Biochemist: How does a binder cover exposed hydrophobic side chains while accommodating the charges around them? That is the problem at this site on a LuxR family transcriptional regulator from Herpetosiphon.

The target, possibly a single domain of the protein, is: MSDLTPLELRIVCLIADGKTDRQIAGLLNLKENTVGCYLREIYSKLDVRSRTQLIKRVFDLKLKPEFGGAY

The starting 94-residue minibinder is: SEPVPLWALGLALEMILNRAIRAMRRGGVSKEEIREAVKEIEKIIKRKMREGKRVIRREGKLSKPALQELLRAGRREIDRIVRRLLREARERNQ

In silico complex, binder last:
């Protein structure tokens, strides 16, 4: 569970931000297929089966109000 | 009252970093200054993750209050860096 690499965490953050696989690939200078491979690894590590389940896990943590801008 | 996963702390801190980058860009902080700030903030994130691991080892879990405390502490360190750079960028434009 605690084994996400910094890159994997960044991908999860972008998923939670509503980015598509193509957008993530462009932002990280990766091929879209490579993003897909990272996502499969992330799903395995987080014990979820889909993008929708991942987003639900993130939403259920209820962390978004604590991200409010201070700048 | 359910325990929270350690990766949730990491995710929250990464979201703060993303917001910090956007704020610095809007505020006119240079690309090189942003790169250096990101390196410093990544060190802060790594340290907070190590602190979270220690809490789990000591207490058997990471509670939501403990996560919030680590997050607030990490946020304060990040804010000091970002506010300094934004102020310096504003002063360059006077």
């Amino acid at each position: 569970m605690s084994d996400l690499t910094p890159l994997e965490l960044r991908i999860v953050c972008l998923i939670a931000d509503g980015k598509t696989d193509r957008q993530i690939a462009g932002l990280l200078n990766l091929k879209e297929n490579t993003v897909g491979c990272y996502l499969r690894e992330i799903y395995s590590k987080l014990d979820v089966r889909s993008r929708t389940q991942l987003i639900k896990r993130v939403f259920d943590l209820k962390l978004k109000p604590e991200f409010g801008g201070a700048y | 009252s359910e325990p929270v996963p350690l990766w949730a702390l990491g995710l929250a801190l990464e979201m703060i970093l993303n917001r910090a980058i956007r704020a610095m860009r809007r505020g006119g902080v240079s690309k090189e200054e942003i790169r250096e700030a990101v390196k410093e903030i990544e060190k802060i994130i790594k340290r907070k993750m190590r602190e979270g691991k220690r809490v789990i080892r000591r207490e058997g879990k990471l509670s939501k209050p403990a996560l919030q405390e680590l997050l607030r502490a990490g946020r304060r360190e990040i804010d000091r860096i970002v506010r300094r750079l934004l102020r310096e960028a504003r002063e360059r434009n006077q």

Structural biologist: Every structure and binding outcome here is computed rather than measured. Initially, the binder's first helix sets Trp7, Leu11 and Met15 against a surface that includes target Leu46, Val12, Cys13 and Phe67, while binder Glu14 pairs with target Arg10. The third helix meets target Glu66 and Tyr71.

Biochemist: What is expected of Ala8→Phe with Gln68→Leu, relative to the start?

Structural biologist: Binding is likely much impaired, and no reliable pose emerges. In the first helix, binder Ala8 rests against target Leu61, where a phenyl ring may not fit. Binder Gln68, in the third, only grazes target Glu66, but its change could also contribute.

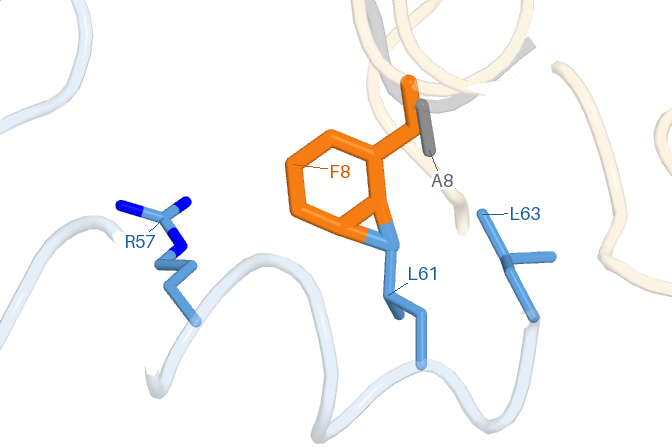
Ala8→Phe near target Arg57, Leu61 and Leu63, with the old side chain gray, the new one orange and target residues blue. Each close-up shows one of several predicted models, with close polar atoms joined by dashes; the text counts only contacts that most of the models share.

Biochemist: Does Leu11→Glu with Asp79→Glu compromise binding?

Structural biologist: Yes, severely in the prediction, which finds no dependable complex. Binder Leu11 nestles against target Val12, Cys13 and Val58, and burying a carboxylate there is probably costly. Lengthening Asp79, on the binder's third helix, might also disturb its hydrogen bond to target Tyr71.

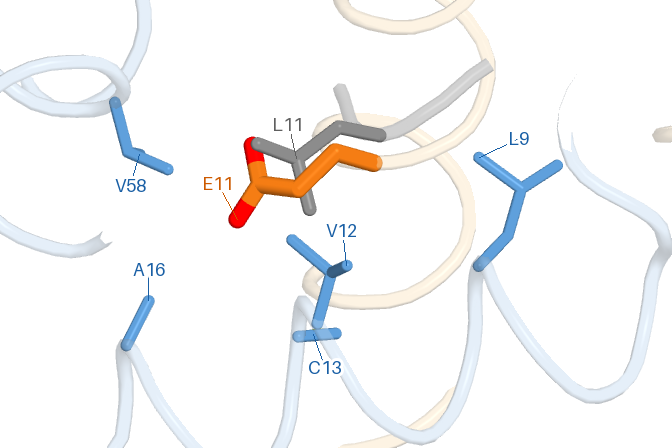
Leu11→Glu among target Val12, Cys13 and Val58.

Biochemist: True or false: Gly10→Lys with Met15→Asn would outperform the start.

Structural biologist: False, it is predicted to underperform badly, with no settled placement. Binder Met15 lies against target Cys13 and Phe67, which a short, polar amide would presumably cover poorly. Binder Gly10 just brushes target Leu9, so lysine may add crowding.

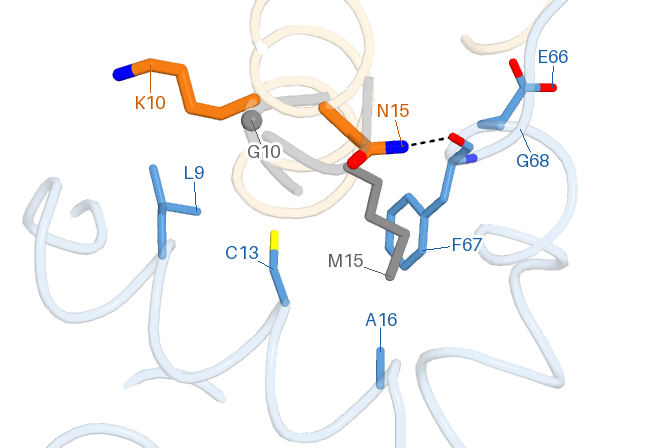
Met15→Asn and Gly10→Lys with target Leu9, Cys13, Ala16 and Phe67.

Biochemist: Stronger or weaker for Met15→Leu with Arg83→Ile?

Structural biologist: Weaker, as modelled, and the pose is uncertain. Leucine stays hydrophobic but may lack methionine's reach toward target Cys13 and Phe67. On the third helix, isoleucine cannot reproduce the hydrogen bond from binder Arg83 to the backbone of target Ala70. Either could matter.

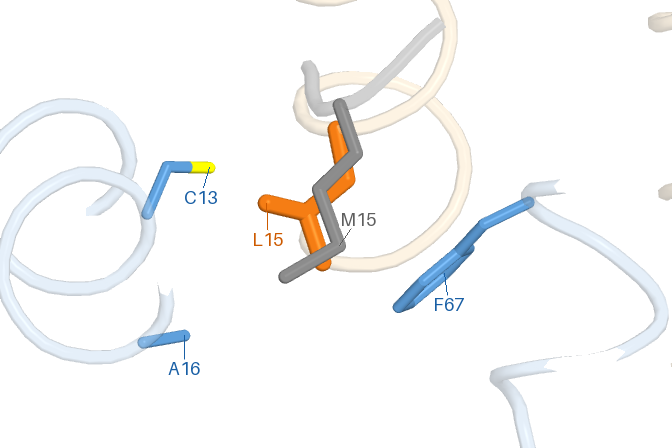
Met15→Leu beside target Cys13, Ala16 and Phe67.

Biochemist: What is the expected outcome of Met15→Phe with Lys64→Arg?

Structural biologist: Likely improved, so both changes enter the current lead. Binder Phe15 retains target Cys13 and Phe67 and adds Ala16, suggesting that the ring fills this hydrophobic patch more fully. In the third helix, binder Lys64 only skims target Leu61 and Lys62, whereas arginine donates a hydrogen bond to the Leu61 backbone. Binder Leu11 and Glu14 also gain packing. Neither change can take sole credit.

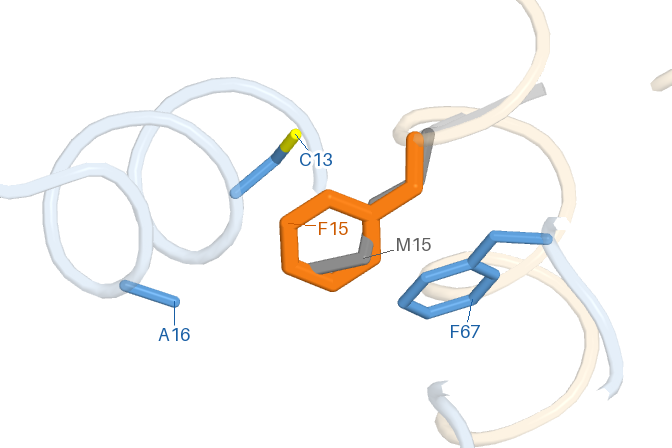
Met15→Phe beside target Cys13, Ala16 and Phe67.

Biochemist: Does Lys53→Glu with Arg64→Glu compromise binding relative to the current lead?

Structural biologist: No, it roughly matches it in the prediction, but in a different pose. Binder position 53, on the second helix, trades a salt bridge with target Asp3 for contact with target Ala70. Binder position 64 loses its backbone hydrogen bond and only grazes target Pro6. With the binder repositioned, the tie says little about either residue, and the lead stays.

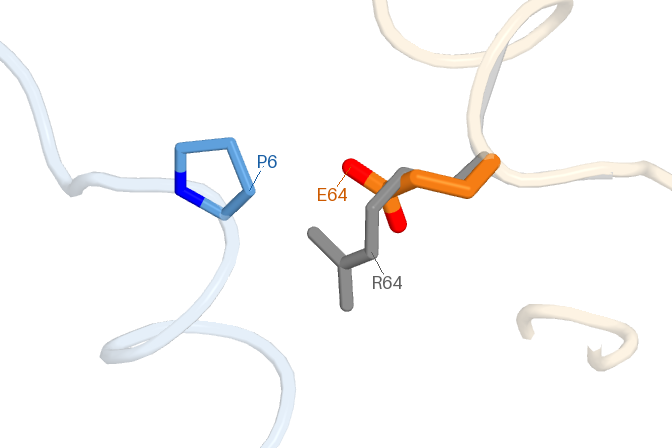
Arg64→Glu near target Pro6, with the earlier binder laid onto the variant's pose.

Biochemist: True or false: Pro5→Tyr with Glu42→Phe would beat the current lead.

Structural biologist: False, it is expected to fall far short, with no convincing pose. Pro5, in a binder loop, leans on target Leu61, and Glu42, in the binder's second helix, pairs with target Arg10. Phenylalanine cannot keep that salt bridge, and replacing proline may loosen the loop.

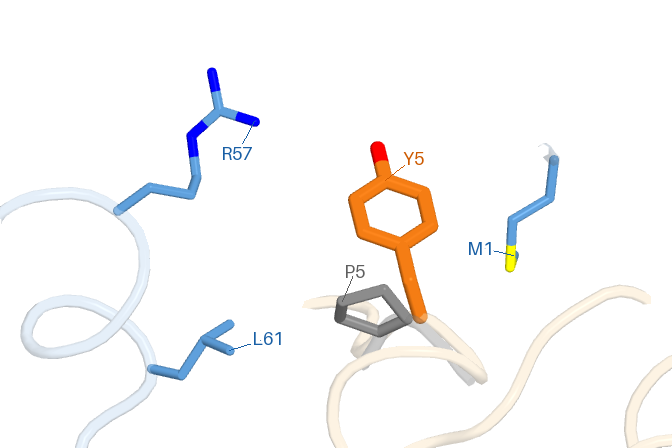
Pro5→Tyr near target Met1, Arg57 and Leu61.

Biochemist: Which word fits Leu11→Gln with Leu17→Glu, stronger or weaker?

Structural biologist: Much weaker by prediction, with no trustworthy arrangement. In the lead, binder Leu11 contacts target Val12, Cys13, Val58 and Leu63, a patch that may disfavor even an uncharged polar group. Binder Leu17 scarcely meets target Arg10, though its replacement cannot be excluded as a cause.

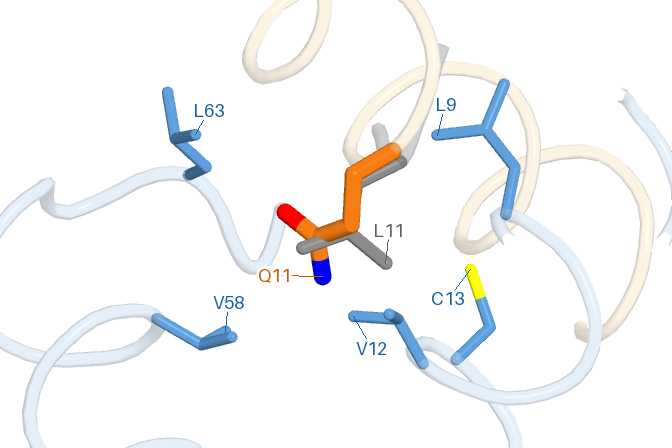
Leu11→Gln among target Val12, Cys13, Val58 and Leu63.

Biochemist: How is Asn18→Leu with Gln68→Met expected to fare?

Structural biologist: Likely greatly improved, and both changes join the current lead. In the first helix, binder Asn18 only brushes target Cys13 and Leu14, while leucine settles against Cys13 and Asp17, plausibly extending the nonpolar interface. Binder Gln68, by now hydrogen-bonded to target Glu66, gives way to a methionine that packs against it, and binder Arg72 gains a salt bridge to that glutamate. The pair prevails even though binder Leu11 loses target Leu63 and binder Arg22 approaches the like charge of target Lys19.

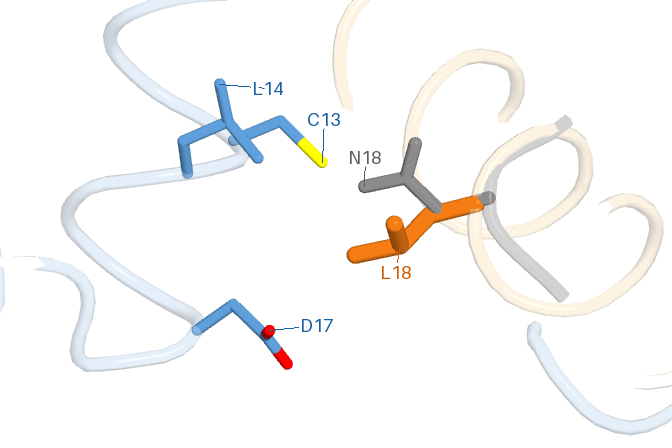
Asn18→Leu beside target Cys13, Leu14 and Asp17.

Biochemist: Is binding compromised by Glu14→Tyr with Leu17→Met?

Structural biologist: Yes, the predicted loss is large, and the pose is unresolved. Binder Glu14 lies along target Leu9, Arg10 and Cys13 and forms a salt bridge with the arginine. Tyrosine removes the charge and adds bulk, a likelier cause than altering binder Leu17, which hardly reaches target Arg10.

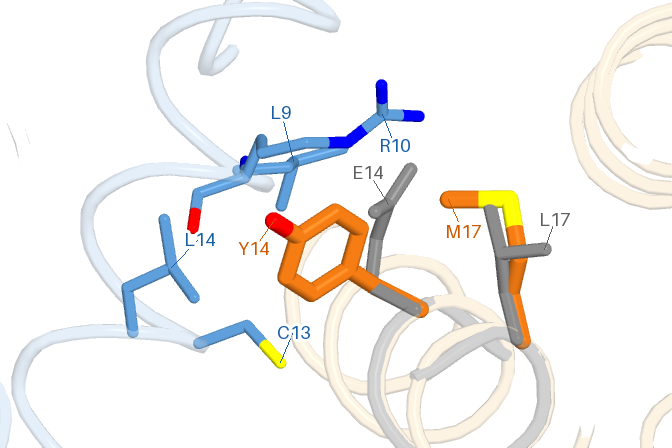
Glu14→Tyr and Leu17→Met, laid onto the earlier design's pose, near target Leu9, Arg10, Cys13 and Leu14.

Biochemist: True or false: Arg19→Lys with Asp79→Arg would outperform the current lead.

Structural biologist: False, they are predicted to roughly tie, so the lead stands. Binder Arg19 rests on target Phe67, which lysine only skims. Binder Arg79 still lies against target Tyr71 but lacks aspartate's hydrogen bond, suggesting that bond is dispensable. Other contacts go too, including binder Arg72's salt bridge, so the contacts don't readily explain the tie.

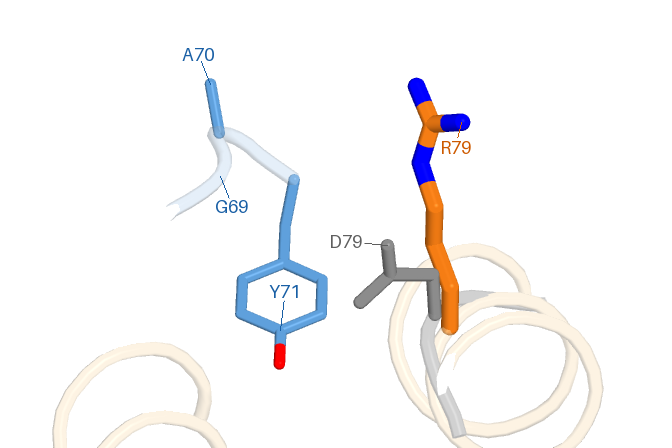
Asp79→Arg beside target Gly69, Ala70 and Tyr71.

Biochemist: Stronger or weaker with Leu17→Arg and Glu42→Asp?

Structural biologist: Neither; computed binding is about equal, and the changes are not kept. Binder Asp42 preserves the salt bridge to target Arg10 despite being shorter. Binder Arg17 makes fuller contact with that arginine than leucine does, but brings positive charges together, so the effects may cancel.

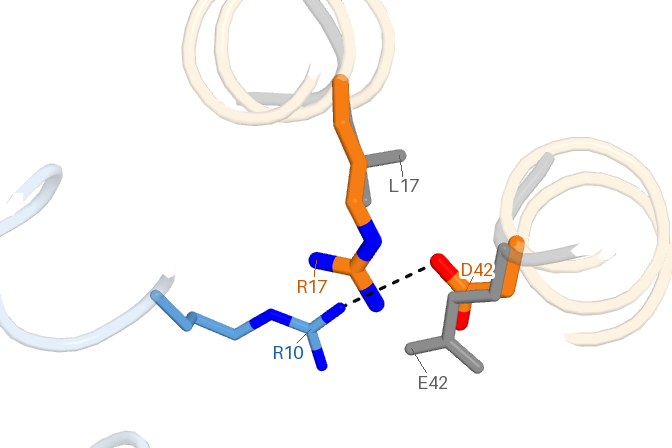
Leu17→Arg and Glu42→Asp around target Arg10.

Biochemist: What is the prediction for Leu18→Ile with Leu86→Thr?

Structural biologist: Likely much impaired. Binder Ile18 keeps target Cys13 but exchanges Asp17 for Leu14, perhaps because it branches nearer the backbone. On the third helix, binder Thr86 gives up leucine's contact with target Tyr71, and binder Leu71 and Arg72 lose their hold on target Glu66. The damage could begin at either position.

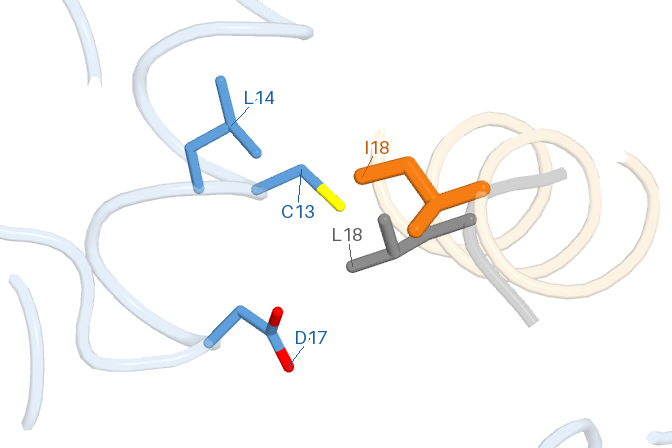
Leu18→Ile beside target Cys13, Leu14 and Asp17.

Biochemist: Does Leu18→Tyr with Arg64→Leu compromise binding?

Structural biologist: Yes, heavily, as modelled. Binder Tyr18 gains a hydrogen bond to target Asp17 but leaves Cys13 for Leu14. Binder Leu64 cannot make arginine's hydrogen bonds to the backbone of target Leu61 and Lys62, and binder Glu14 loses some packing. The new polar contact apparently cannot repay those losses.

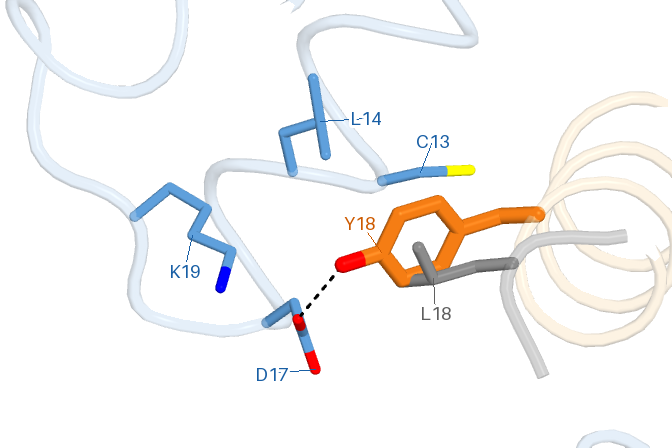
Leu18→Tyr near target Cys13, Leu14, Asp17 and Lys19.

Biochemist: True or false: Phe15→Tyr with Lys31→Glu would bind better than the current lead.

Structural biologist: False, predicted binding is far worse. Binder Tyr15 holds target Cys13 and Phe67 but loses Ala16, and binder Leu18 comes away from target Cys13 and Asp17. Binder position 31, on the second helix, has no steady target contact either way, so I suspect the added hydroxyl fits this nonpolar patch poorly.

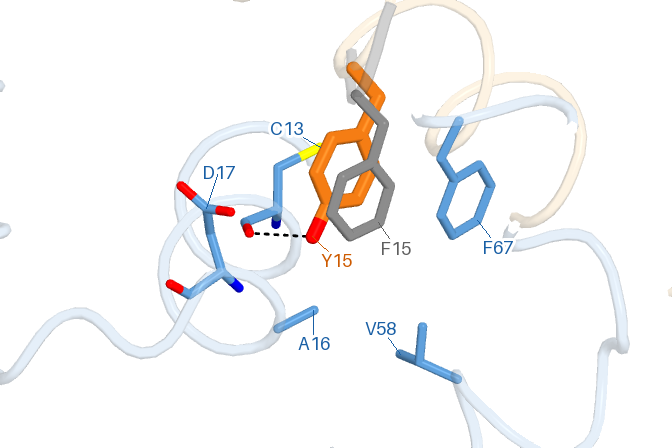
Phe15→Tyr among target Cys13, Ala16, Asp17, Val58 and Phe67.

Biochemist: Is the variant with Leu11→Trp and Arg22→Asn stronger or weaker?

Structural biologist: Far weaker in the prediction. Binder Trp11 keeps leucine's partners and adds target Leu63 and Phe67, but binder Glu14 and Phe15 lose packing, as though the large ring displaces its neighbors. Farther along that helix, Asn22 forfeits arginine's salt bridge to target Asp17. Broader contact at one position need not improve the whole interface.

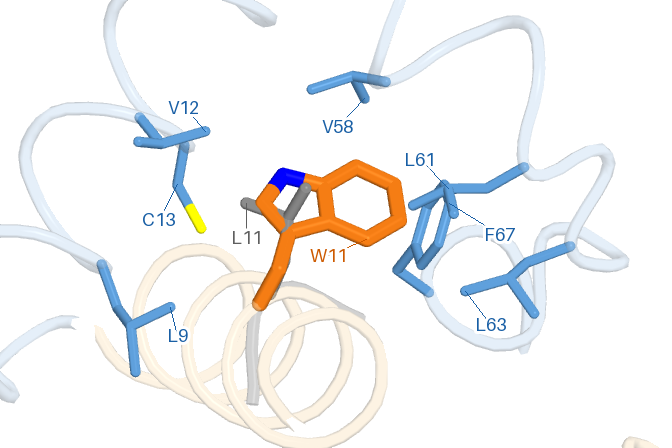
Leu11→Trp among target Val12, Cys13, Val58, Leu63 and Phe67.

Biochemist: What should we expect from Arg22→Trp with Leu71→Val?

Structural biologist: Binding is predicted to be impaired. Binder Trp22 finds no steady contact, so relief from the nearby charge of target Lys19 comes with losing the salt bridge to target Asp17. On the third helix, the shorter Val71 hardly reaches target Glu66, where leucine packs. Both losses may contribute.

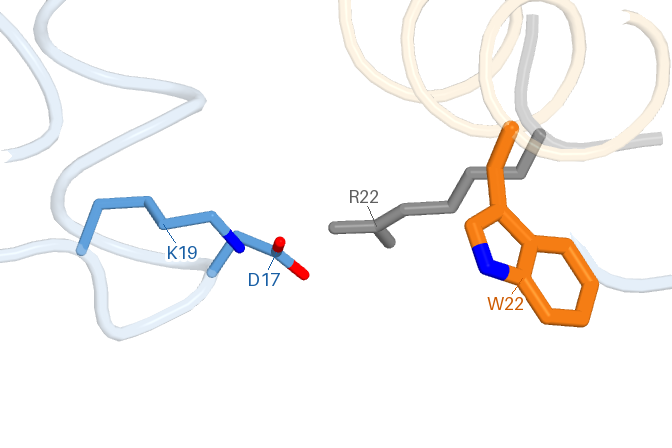
Arg22→Trp near target Asp17 and Lys19.

Biochemist: Does Pro5→Trp with Asp79→Met compromise binding?

Structural biologist: Yes, the computed decline is large. Neither new side chain keeps a steady contact, whereas binder Pro5 meets target Leu61 and binder Asp79 engages target Tyr71. Binder Arg64 and Ala23 also lose their respective contacts with those residues, suggesting that both ends of the interface loosen.

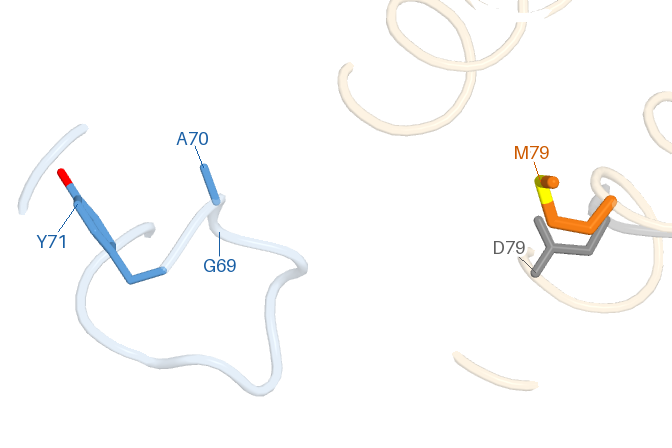
Asp79→Met beside target Gly69, Ala70 and Tyr71.

Biochemist: Which design is best overall?

Structural biologist: The one carrying Met15→Phe, Lys64→Arg, Asn18→Leu and Gln68→Met. It is predicted to bind far better than the start, with a confidently modelled interface.

Its sequence is: SEPVPLWALGLALEFILLRAIRAMRRGGVSKEEIREAVKEIEKIIKRKMREGKRVIRREGKLSRPALMELLRAGRREIDRIVRRLLREARERNQ

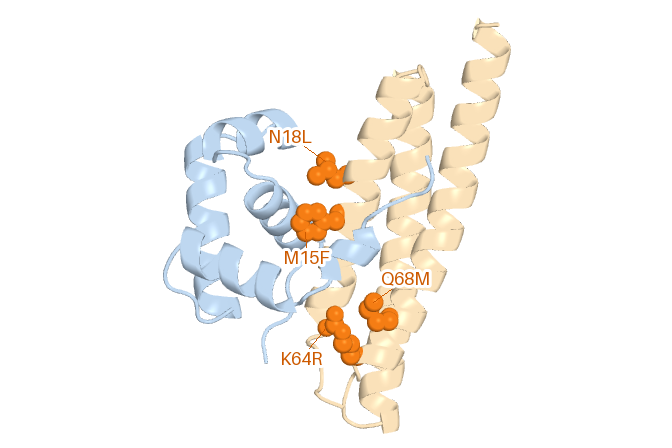
The final complex, with the target pale blue, the binder pale orange and side chains that differ from the start as orange spheres.

Biochemist: So what does this target want from a binder?

Structural biologist: The predictions favor a closely fitted hydrophobic face on the first helix: Trp7 against target Leu46 and Leu61, Leu11 against target Val12 and Val58, Phe15 against target Ala16 and Phe67, and Leu18 against target Cys13. Around it they favor complementary charges, with acidic binder residues 14 and 42 at target Arg10, binder Arg22 at target Asp17 and binder Arg72 at target Glu66. On the third helix, the best design has Arg64 bonding to the target backbone, Met68 and Leu71 covering target Glu66, and Asp79, Val82 and Leu86 around target Tyr71.

Because the changes come in pairs, individual preferences remain inferences. Still, the predictions argue against large rings at binder positions 5 and 8, polar or oversized residues at 11, shorter or hydroxyl-bearing replacements at 15, and isoleucine or tyrosine at 18. Arginine appears tolerated at binder positions 17 and 79, as does aspartate at 42, but the hydrophobic center seems to demand a close match in shape.